# Mutating an antibody Fv against the sulfurtransferase TusA

A cysteine sits in a loop of TusA, just ahead of a helix that displays leucines among basic side chains. This region of the Hyphomicrobiales protein is the site for an antibody Fv. All structures here are models, and computation, not measurement, decides whether a mutation strengthens, weakens or maintains binding.

Target: MTDETALDLDLSGLKCPLPVLRTAKALRGLPEGARLRVSCTDPMAAIDIPNLVRETGDRLDATERDGPLLRFTIRRGGAGPDPAG

Starting Fv: VH: QVQLVQSGGEVKKPGASVKVSCKASGYISEDDLISWVRQAPGQGLEWMGWITPLIDLKKYAQKVQGRVSMTIDTHTSTANMELRSLRSDDTAVYYCAKGDVWDYVDDDEDSEEVWGQGTTVTVSS VL: DVVMTQSPLSLPVTLGQPASISCRSSQSLLDSDSNNLLSWFQQRPGQSPRRLIYKASNRDSGVPDRFSGSGSGTDFTLKISRVEAEDVGVYYCMQELHLPYTFGGGTKVEIK

In silico complex, binder last:
């Protein structure tokens, strides 16, 4: 039995640049393979968080939108590329 | 003690561009935040923007959006700010400041922000 | 833009006495992590600004402990417990929560 380390981070109400900075800090504290799910309401997060994940070499597994709510699922330490087809 | 040394003062005509450099005596790391602030003669302080190498994140004040570019060259430990299409109301002393990007999110001890000496830019026809 | 209103605009002080500077924000500076993103700066005559306080109450490294910051939300105060001659200058608050970041208009501290 294994539990994947997972963290939910609610950044609703925070404005640029705080969502991306809080996400970066959270990722630094997570072990490789951990999953981080981030909720934001600042529309700039749709640009900043994917850019952050690309720069850190982590993996963006999902992006979801429900009205003003943006949700990102990120895997820590996913430096490899998408699996080859 | 980290120091920031800025480029010398400049006199420009309206419509020209200016590039102000800001060299750190140490390294500029991904944890650093370089802010640019200006002060028109006899006036208060006006934030222009900041840049962090953490994710190549740049934020500019709307008032100068479209006319300003900020960059960091980590090899030379130099931050640059270019302001284009100069107007007479861009006459000011331009400051760079170096701080810790994590000050926004952490309460770590002994935070420090260091300022350059300022660069006077005069725009006159 | 968030308007930062400082009072007083001019503050004549007596050496050795306390001084207090007020800063009011047109919007709350309290973020969802309970941090107040308000900084205080000192600019001595002819010098670059110097940060004294960040996040309302944290002193920057090397800042004397006679400087203290307090407040939350929209109302903030910088206090100097015992004014010294080198404290002459203009003091600015700045909010760092709402882009673009904005400074107050300044408070000029001068010795009577």
């Amino acid at each position: 039995m294994t539990d994947e380390t997972a963290l939910d981070l609610d950044l609703s109400g925070l404005k640029c640049p705080l969502p991306v900075l809080r996400t970066a800090k959270a990722l630094r504290g997570l072990p490789e393979g951990a999953r981080l799910r981030v909720s934001c309401t600042d529309p700039m997060a749709a640009i900043d968080i994917p850019n952050l994940v690309r720069e850190t070499g982590d993996r963006l597994d999902a992006t979801e939108r429900d009205g003003p709510l943006l949700r990102f699922t990120i895997r820590r330490g996913g430096a490899g590329p998408d699996p080859a087809g | 003690q980290v120091q920031l040394v800025q480029s010398g003062g400049e006199v420009k005509k309206p419509g020209a561009s200016v590039k102000v450099s800001c060299k750190a005596s140490g390294y500029i790391s991904e944890d650093d935040l370089i802010s640019w602030v200006r002060q028109a003669p006899g006036q208060g302080l006006e934030w222009m923007g900041w840049i962090t190498p953490l994710i190549d994140l740049k934020k500019y004040a709307q008032k100068v959006q479209g006319r300003v570019s900020m960059t960091i060259d980590t090899h030379t430990s130099t931050a640059n700010m270019e302001l284009r299409s100069l107007r007479s109301d861009d006459t000011a002393v331009y400051y760079c400041a170096k701080g810790d990007v994590w000050d926004y999110v952490d309460d770590d001890e002994d935070s420090e922000e260091v300022w350059g000496q300022g660069t006077t830019v005069t725009v006159s026809s | 833009d968030v308007v930062m209103t400082q009072s007083p605009l001019s503050l004549p002080v007596t050496l050795g006495q306390p001084a207090s500077i007020s800063c009011r924000s047109s919007q709350s500076l309290l973020d969802s992590d309970s941090n107040n993103l308000l900084s205080w700066f000192q600019q001595r005559p002819g010098q670059s600004p110097r940060r004294l306080i960040y996040k309302a109450s944290n002193r920057d490294s090397g800042v004397p402990d006679r400087f203290s910051g307090s407040g939350s939300g929209t109302d903030f105060t910088l206090k100097i417990s015992r004014v010294e001659a080198e404290d002459v200058g203009v003091y600015y608050c700045m909010q760092e929560l709402h882009l673009p970041y904005t400074f107050g208009g300044g408070t000029k501290v001068e010795i009577k």

Numbering runs sequentially along each chain, without an antibody numbering scheme. Binder residues are marked heavy or light. Each mutant is made from the parent sequence, meaning the best design so far, and compared with it.

## The flanks of the site

The first mutant combines heavy I55→Q with light L37→N. The isoleucine, in CDR-H2, packs against target V20, L52 and E55, while the leucine, in CDR-L1, grazes target L18. The result is a large predicted loss, and the complex cannot be modelled reliably. Polar amides probably suit these nonpolar contacts poorly, though neither mutation can be singled out.

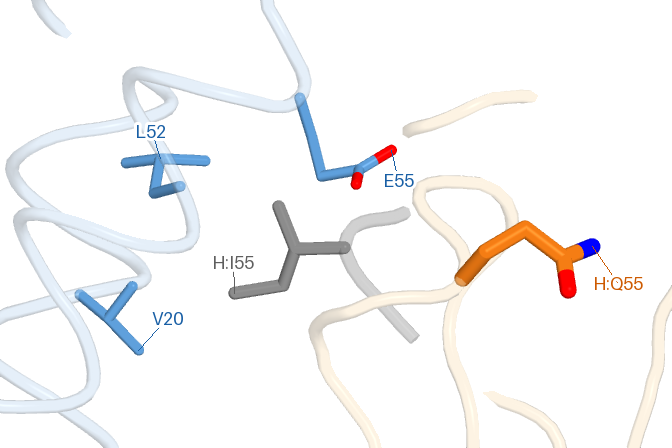
Heavy I55→Q beside target V20, L52 and E55, with the old side chain gray, the new one orange and target residues blue. Throughout, dashed lines are the polar contacts of just the one model drawn; the description keeps to bonds found in a majority of the models.

Light H98→S shortens a CDR-L3 residue that only brushes target K15. Predicted affinity is about level, and the parent sequence stays. Serine brushes the same lysine, suggesting that the ring contributes little at this stage.

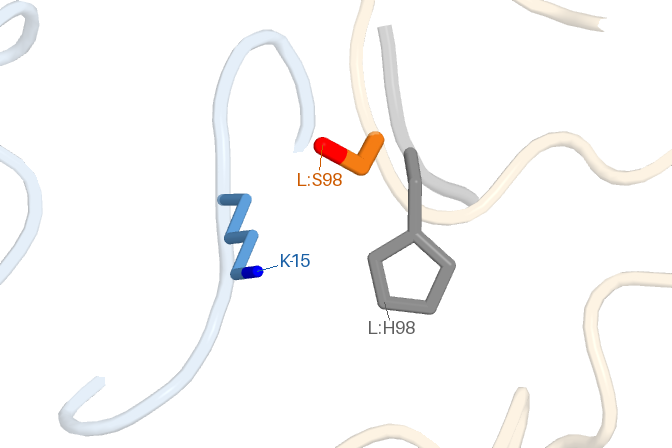
Light H98→S near target K15.

## The central helix and the loop before it

Heavy L57→H comes with heavy V105→L. The leucine lies at the edge of target P17, V20 and D48. The valine, in CDR-H3, rests on target L21 and R22, with a backbone hydrogen bond to the arginine. This pair underperforms badly in silico and yields no trustworthy pose. Histidine may be too polar, or leucine may crowd the helix, but the two effects cannot be separated.

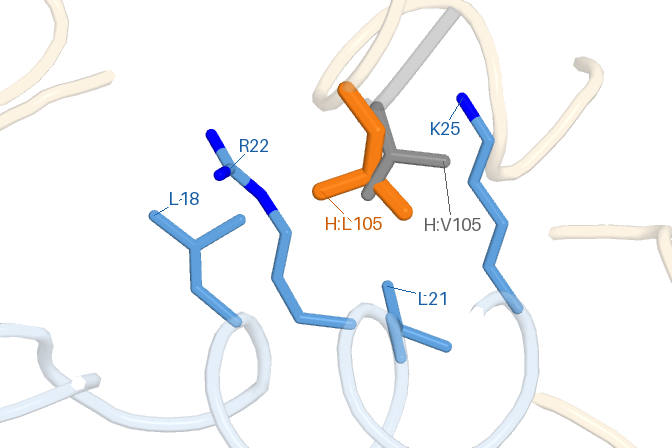
Heavy V105→L with target L18, L21, R22 and K25.

Light D33→Y replaces a CDR-L1 aspartate that packs against target R22 and forms a salt bridge with it. Predicted affinity rises, and this mutant becomes the parent sequence. Tyrosine still lies against the arginine and also reaches target L11 and L14. Covering those leucines with a ring apparently more than repays the lost charge pair.

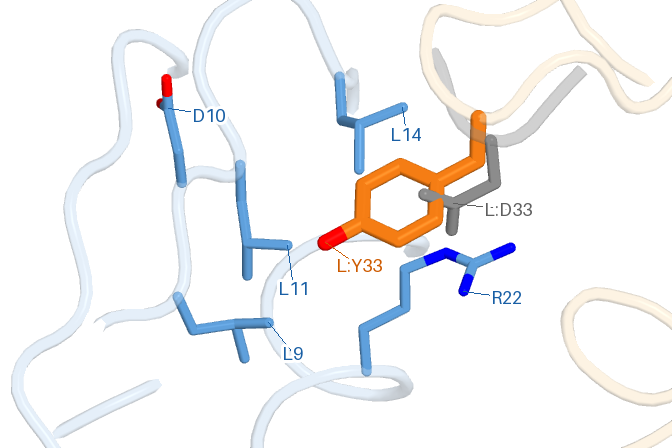
Light D33→Y among target L9, D10, L11, L14 and R22.

Heavy Y104→I changes a CDR-H3 ring that sits on target L18 and L21. It brings a predicted loss and is dropped. Isoleucine meets the same leucines, but light D31 loses its contact with target L18. The broad ring may fill this space and support neighboring loops better than an aliphatic chain does.

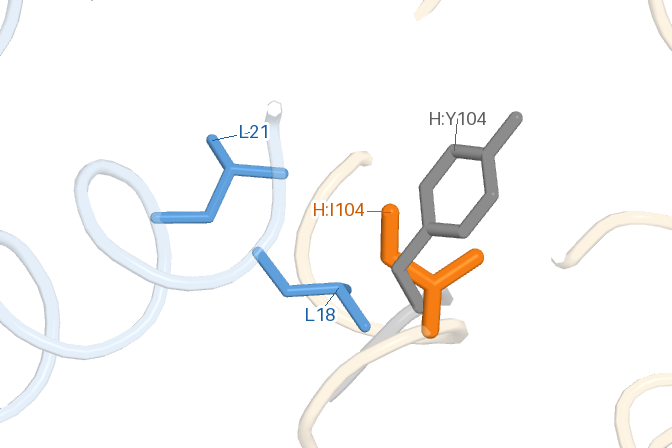
Heavy Y104→I against target L18 and L21.

Light L37→R puts a long, basic chain in place of the leucine that grazes target L18. Predicted affinity falls, so leucine stays. Arginine does pack on that target leucine, but its charge lands near target R22, and repulsion is a likely cost. Elsewhere, heavy V105 picks up target L21 as heavy W102 loses it, and light D31 leaves target L18.

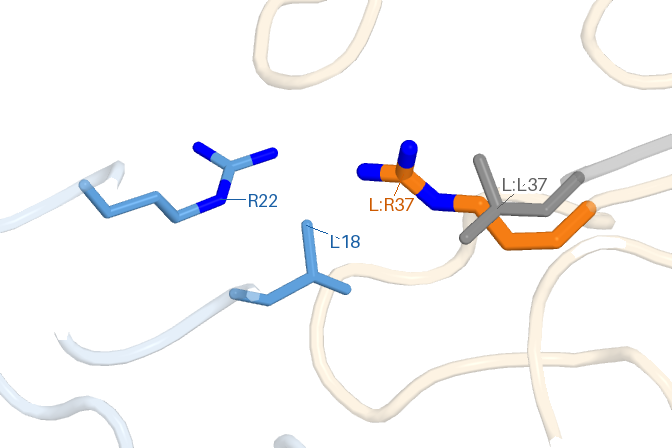
Light L37→R near target L18 and R22.

Light Y33→F removes the hydroxyl from the ring covering target L11, L14 and R22. There is no appreciable predicted change, and the parent sequence keeps tyrosine. Phenylalanine makes the same contacts, which points to the ring as the useful part.

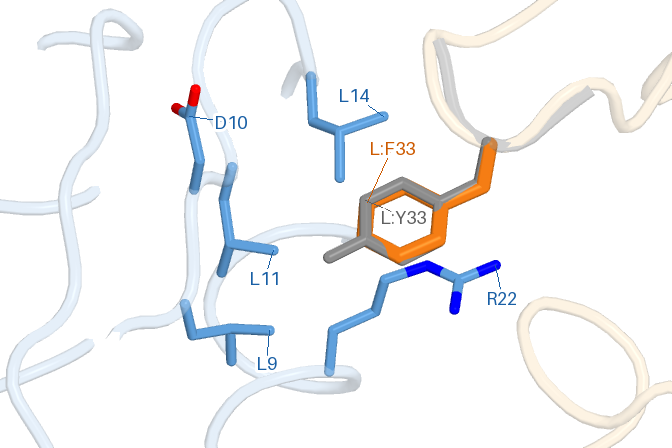
Light Y33→F with target L9, D10, L11, L14 and R22.

## The heavy-chain loops and the cysteine

Heavy L54→F and heavy L57→M alter CDR-H2 together. Both leucines make only glancing contact, the first with target L21 and A24, the second with target P17, V20 and D48. The mutant outperforms in silico, and both mutations enter the parent sequence. Phenylalanine now packs on target L21 and methionine on target P17 and V20, while heavy Y104 gains target P17 and heavy V105 gains target L21. A large ring and a longer, flexible chain plausibly fill gaps over this nonpolar face, although their separate shares are unknown.

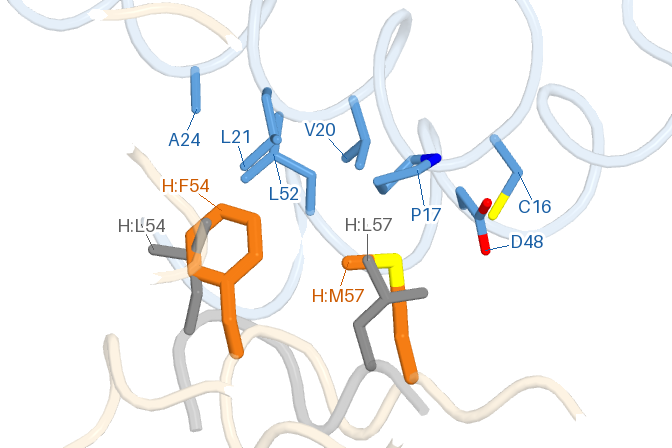
Heavy L54→F and L57→M with target C16, P17, V20, L21, A24, D48 and L52.

Heavy K59→F exchanges a CDR-H2 lysine that leans on target C16. Predicted affinity holds roughly steady, and lysine is retained. Phenylalanine finds no lasting contact with the target, so the lysine's contact seems dispensable.

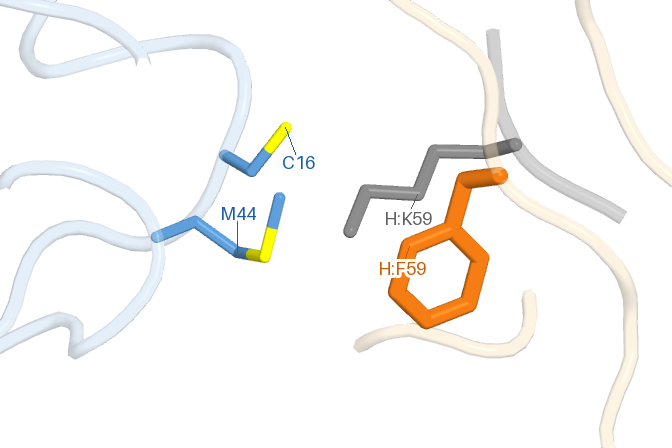
Heavy K59→F near target C16 and M44.

Heavy K59→I is paired with light Y33→R, changing both the lysine on target C16 and the ring on target L11, L14 and R22. Predicted affinity falls sharply, and neither is kept. Isoleucine packs on target P17, while arginine gives up the leucines and sets its charge beside target R22. Light S32 gains target G13 and light L99 gains target C16, but heavy I55 loses target V20 and heavy Y104 loses target P17. Since heavy 59 tolerates phenylalanine, the arginine is the likelier cause, though it is not tested alone.

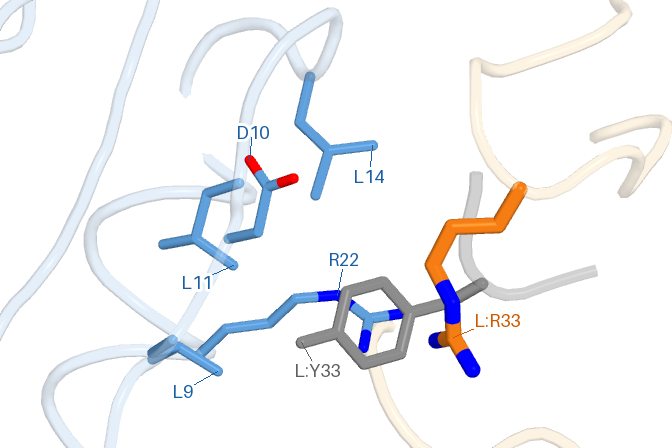
Light Y33→R with target L9, D10, L11, L14 and R22.

Heavy W102→I shrinks the CDR-H3 tryptophan lying across target L21, A24 and R28. A large predicted loss follows, and the parent sequence stands. No dependable pose emerges, but isoleucine is presumably too small to span this stretch of helix as the indole does.

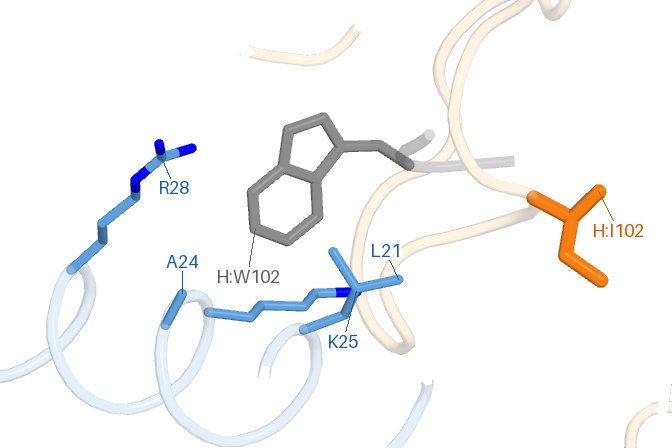
Heavy W102→I, laid onto the parent sequence's pose, with target L21, A24, K25 and R28.

Heavy W50→T replaces the CDR-H2 tryptophan that packs on target P17. The mutant underperforms by a wide margin in silico and is set aside. Threonine makes no stable target contact. Heavy M57 shifts from target V20 to C16, and heavy K59 hydrogen-bonds to that cysteine's backbone. These adjustments apparently cannot replace a flat aromatic face against the proline.

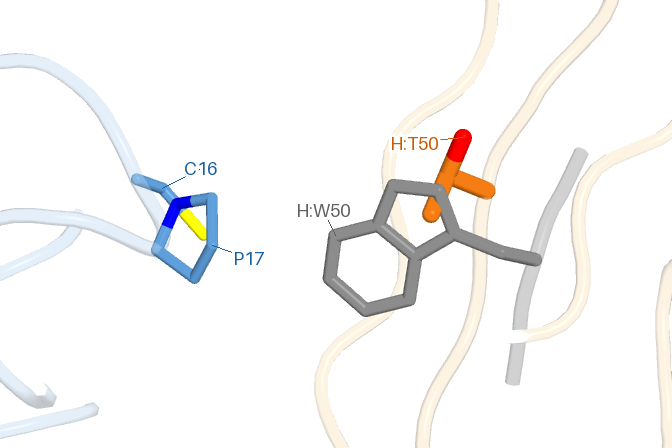
Heavy W50→T beside target C16 and P17.

## The light-chain loops and the helical face

Light L97→Y and light L99→F both lie in CDR-L3. The first leucine skims target K15 and L18, and the second has no persistent target contact. Together they give a predicted gain and join the parent sequence. Tyrosine packs on target L18 and hydrogen-bonds to the backbone of target G13, phenylalanine covers target C16, and light H98 now hydrogen-bonds to target K15. The larger rings seem to reach a loop that the leucines leave mostly uncovered, with the credit belonging to the pair.

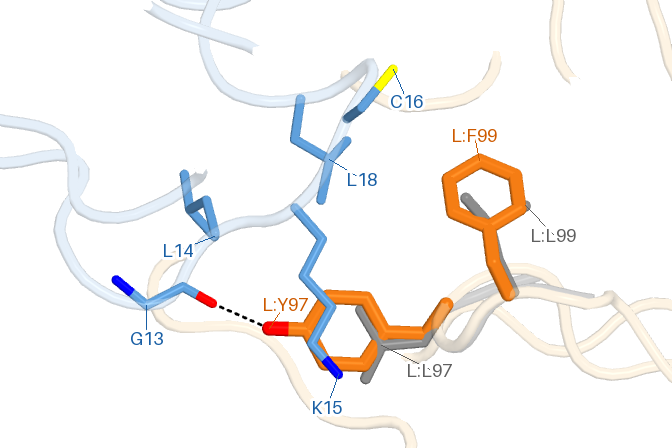
Light L97→Y and L99→F along target G13, L14, K15, C16 and L18.

Heavy Y104→M accompanies light N35→G. The tyrosine rests on target P17, L18 and L21, and the CDR-L1 asparagine just reaches target R22. Predicted affinity falls, leaving the parent sequence unchanged. Methionine keeps the proline and target L21 but misses target L18, glycine has no steady contact, and heavy W50 loses target C16. New hydrogen bonds, from heavy V105 to target R22 and from light Y33 to the backbone of target D10, do not make up the difference. As with isoleucine at heavy 104, losing the ring may matter, though glycine could also loosen CDR-L1.

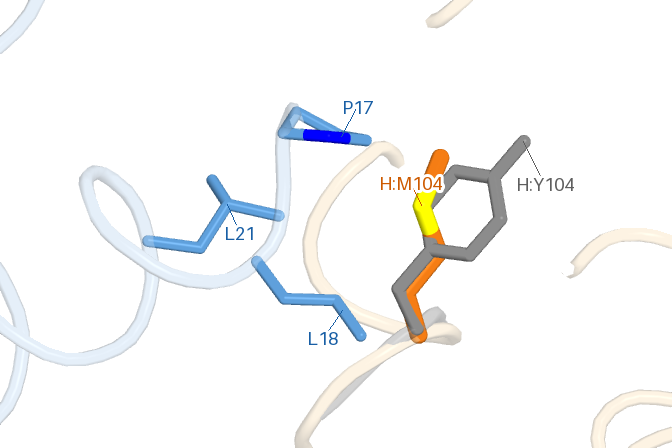
Heavy Y104→M with target P17, L18 and L21.

Heavy F54→L restores the starting leucine, alongside heavy I55→H. The phenylalanine packs on target V20 and L21, and the isoleucine on target V20, D48, N51, L52 and E55. The predicted loss is large, and both mutations are discarded. Leucine hardly reaches target L21. Histidine hydrogen-bonds to target E55 and keeps target L52 but gives up the rest, and heavy W102 loses target A24. Weaker nonpolar packing around target V20 probably outweighs the new bond, and either mutation could contribute.

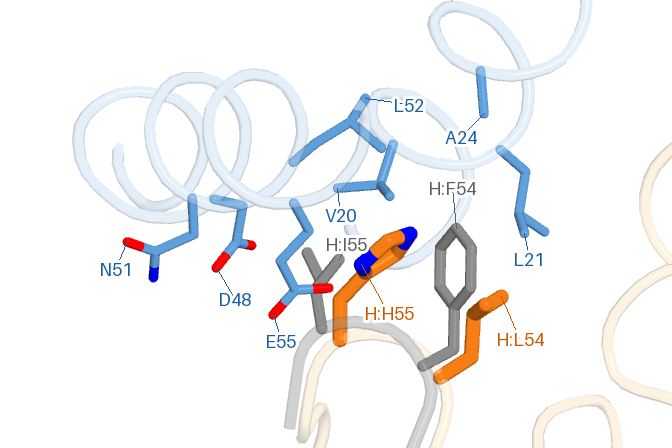
Heavy I55→H and F54→L with target V20, L21, A24, D48, N51, L52 and E55.

## What the target wants

The best design carries heavy L54→F and L57→M with light D33→Y, L97→Y and L99→F. It far outperforms the starting Fv in silico, and its interface is modelled with confidence.

Final Fv: VH: QVQLVQSGGEVKKPGASVKVSCKASGYISEDDLISWVRQAPGQGLEWMGWITPFIDMKKYAQKVQGRVSMTIDTHTSTANMELRSLRSDDTAVYYCAKGDVWDYVDDDEDSEEVWGQGTTVTVSS VL: DVVMTQSPLSLPVTLGQPASISCRSSQSLLDSYSNNLLSWFQQRPGQSPRRLIYKASNRDSGVPDRFSGSGSGTDFTLKISRVEAEDVGVYYCMQEYHFPYTFGGGTKVEIK

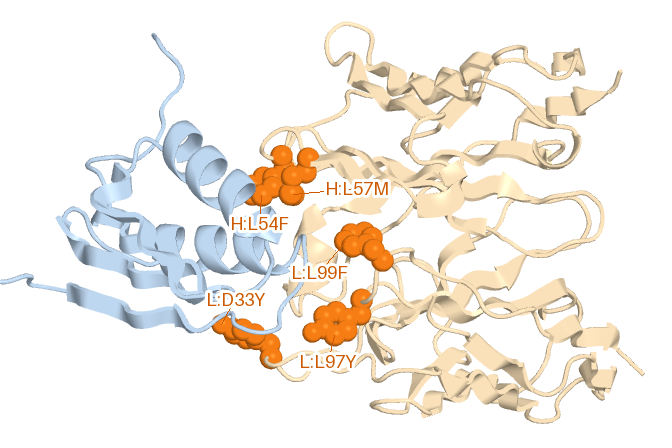
The final complex, with the target pale blue, the binder pale orange and side chains that differ from the start as orange spheres.

The predictions favor broad nonpolar coverage of target P17, L18, V20 and L21. Aromatic residues carry much of it: heavy W50 on the proline, heavy W102 along the helix and heavy Y104 over the leucines. Heavy F54, I55, M57 and V105 complete that surface, though the evidence for each comes from paired mutations. At the edge, heavy D106 keeps a modelled salt bridge to target K25.

In the light chain, the predictions favor tyrosine or phenylalanine at 33, over target L11 and L14, and Y97 with F99 along the cysteine loop. Heavy 59 tolerates phenylalanine, and light 98 tolerates serine before its neighbors are changed. The models argue against shrinking the central aromatics, placing arginine near target R22, and trading nonpolar packing in CDR-H2 for polar side chains.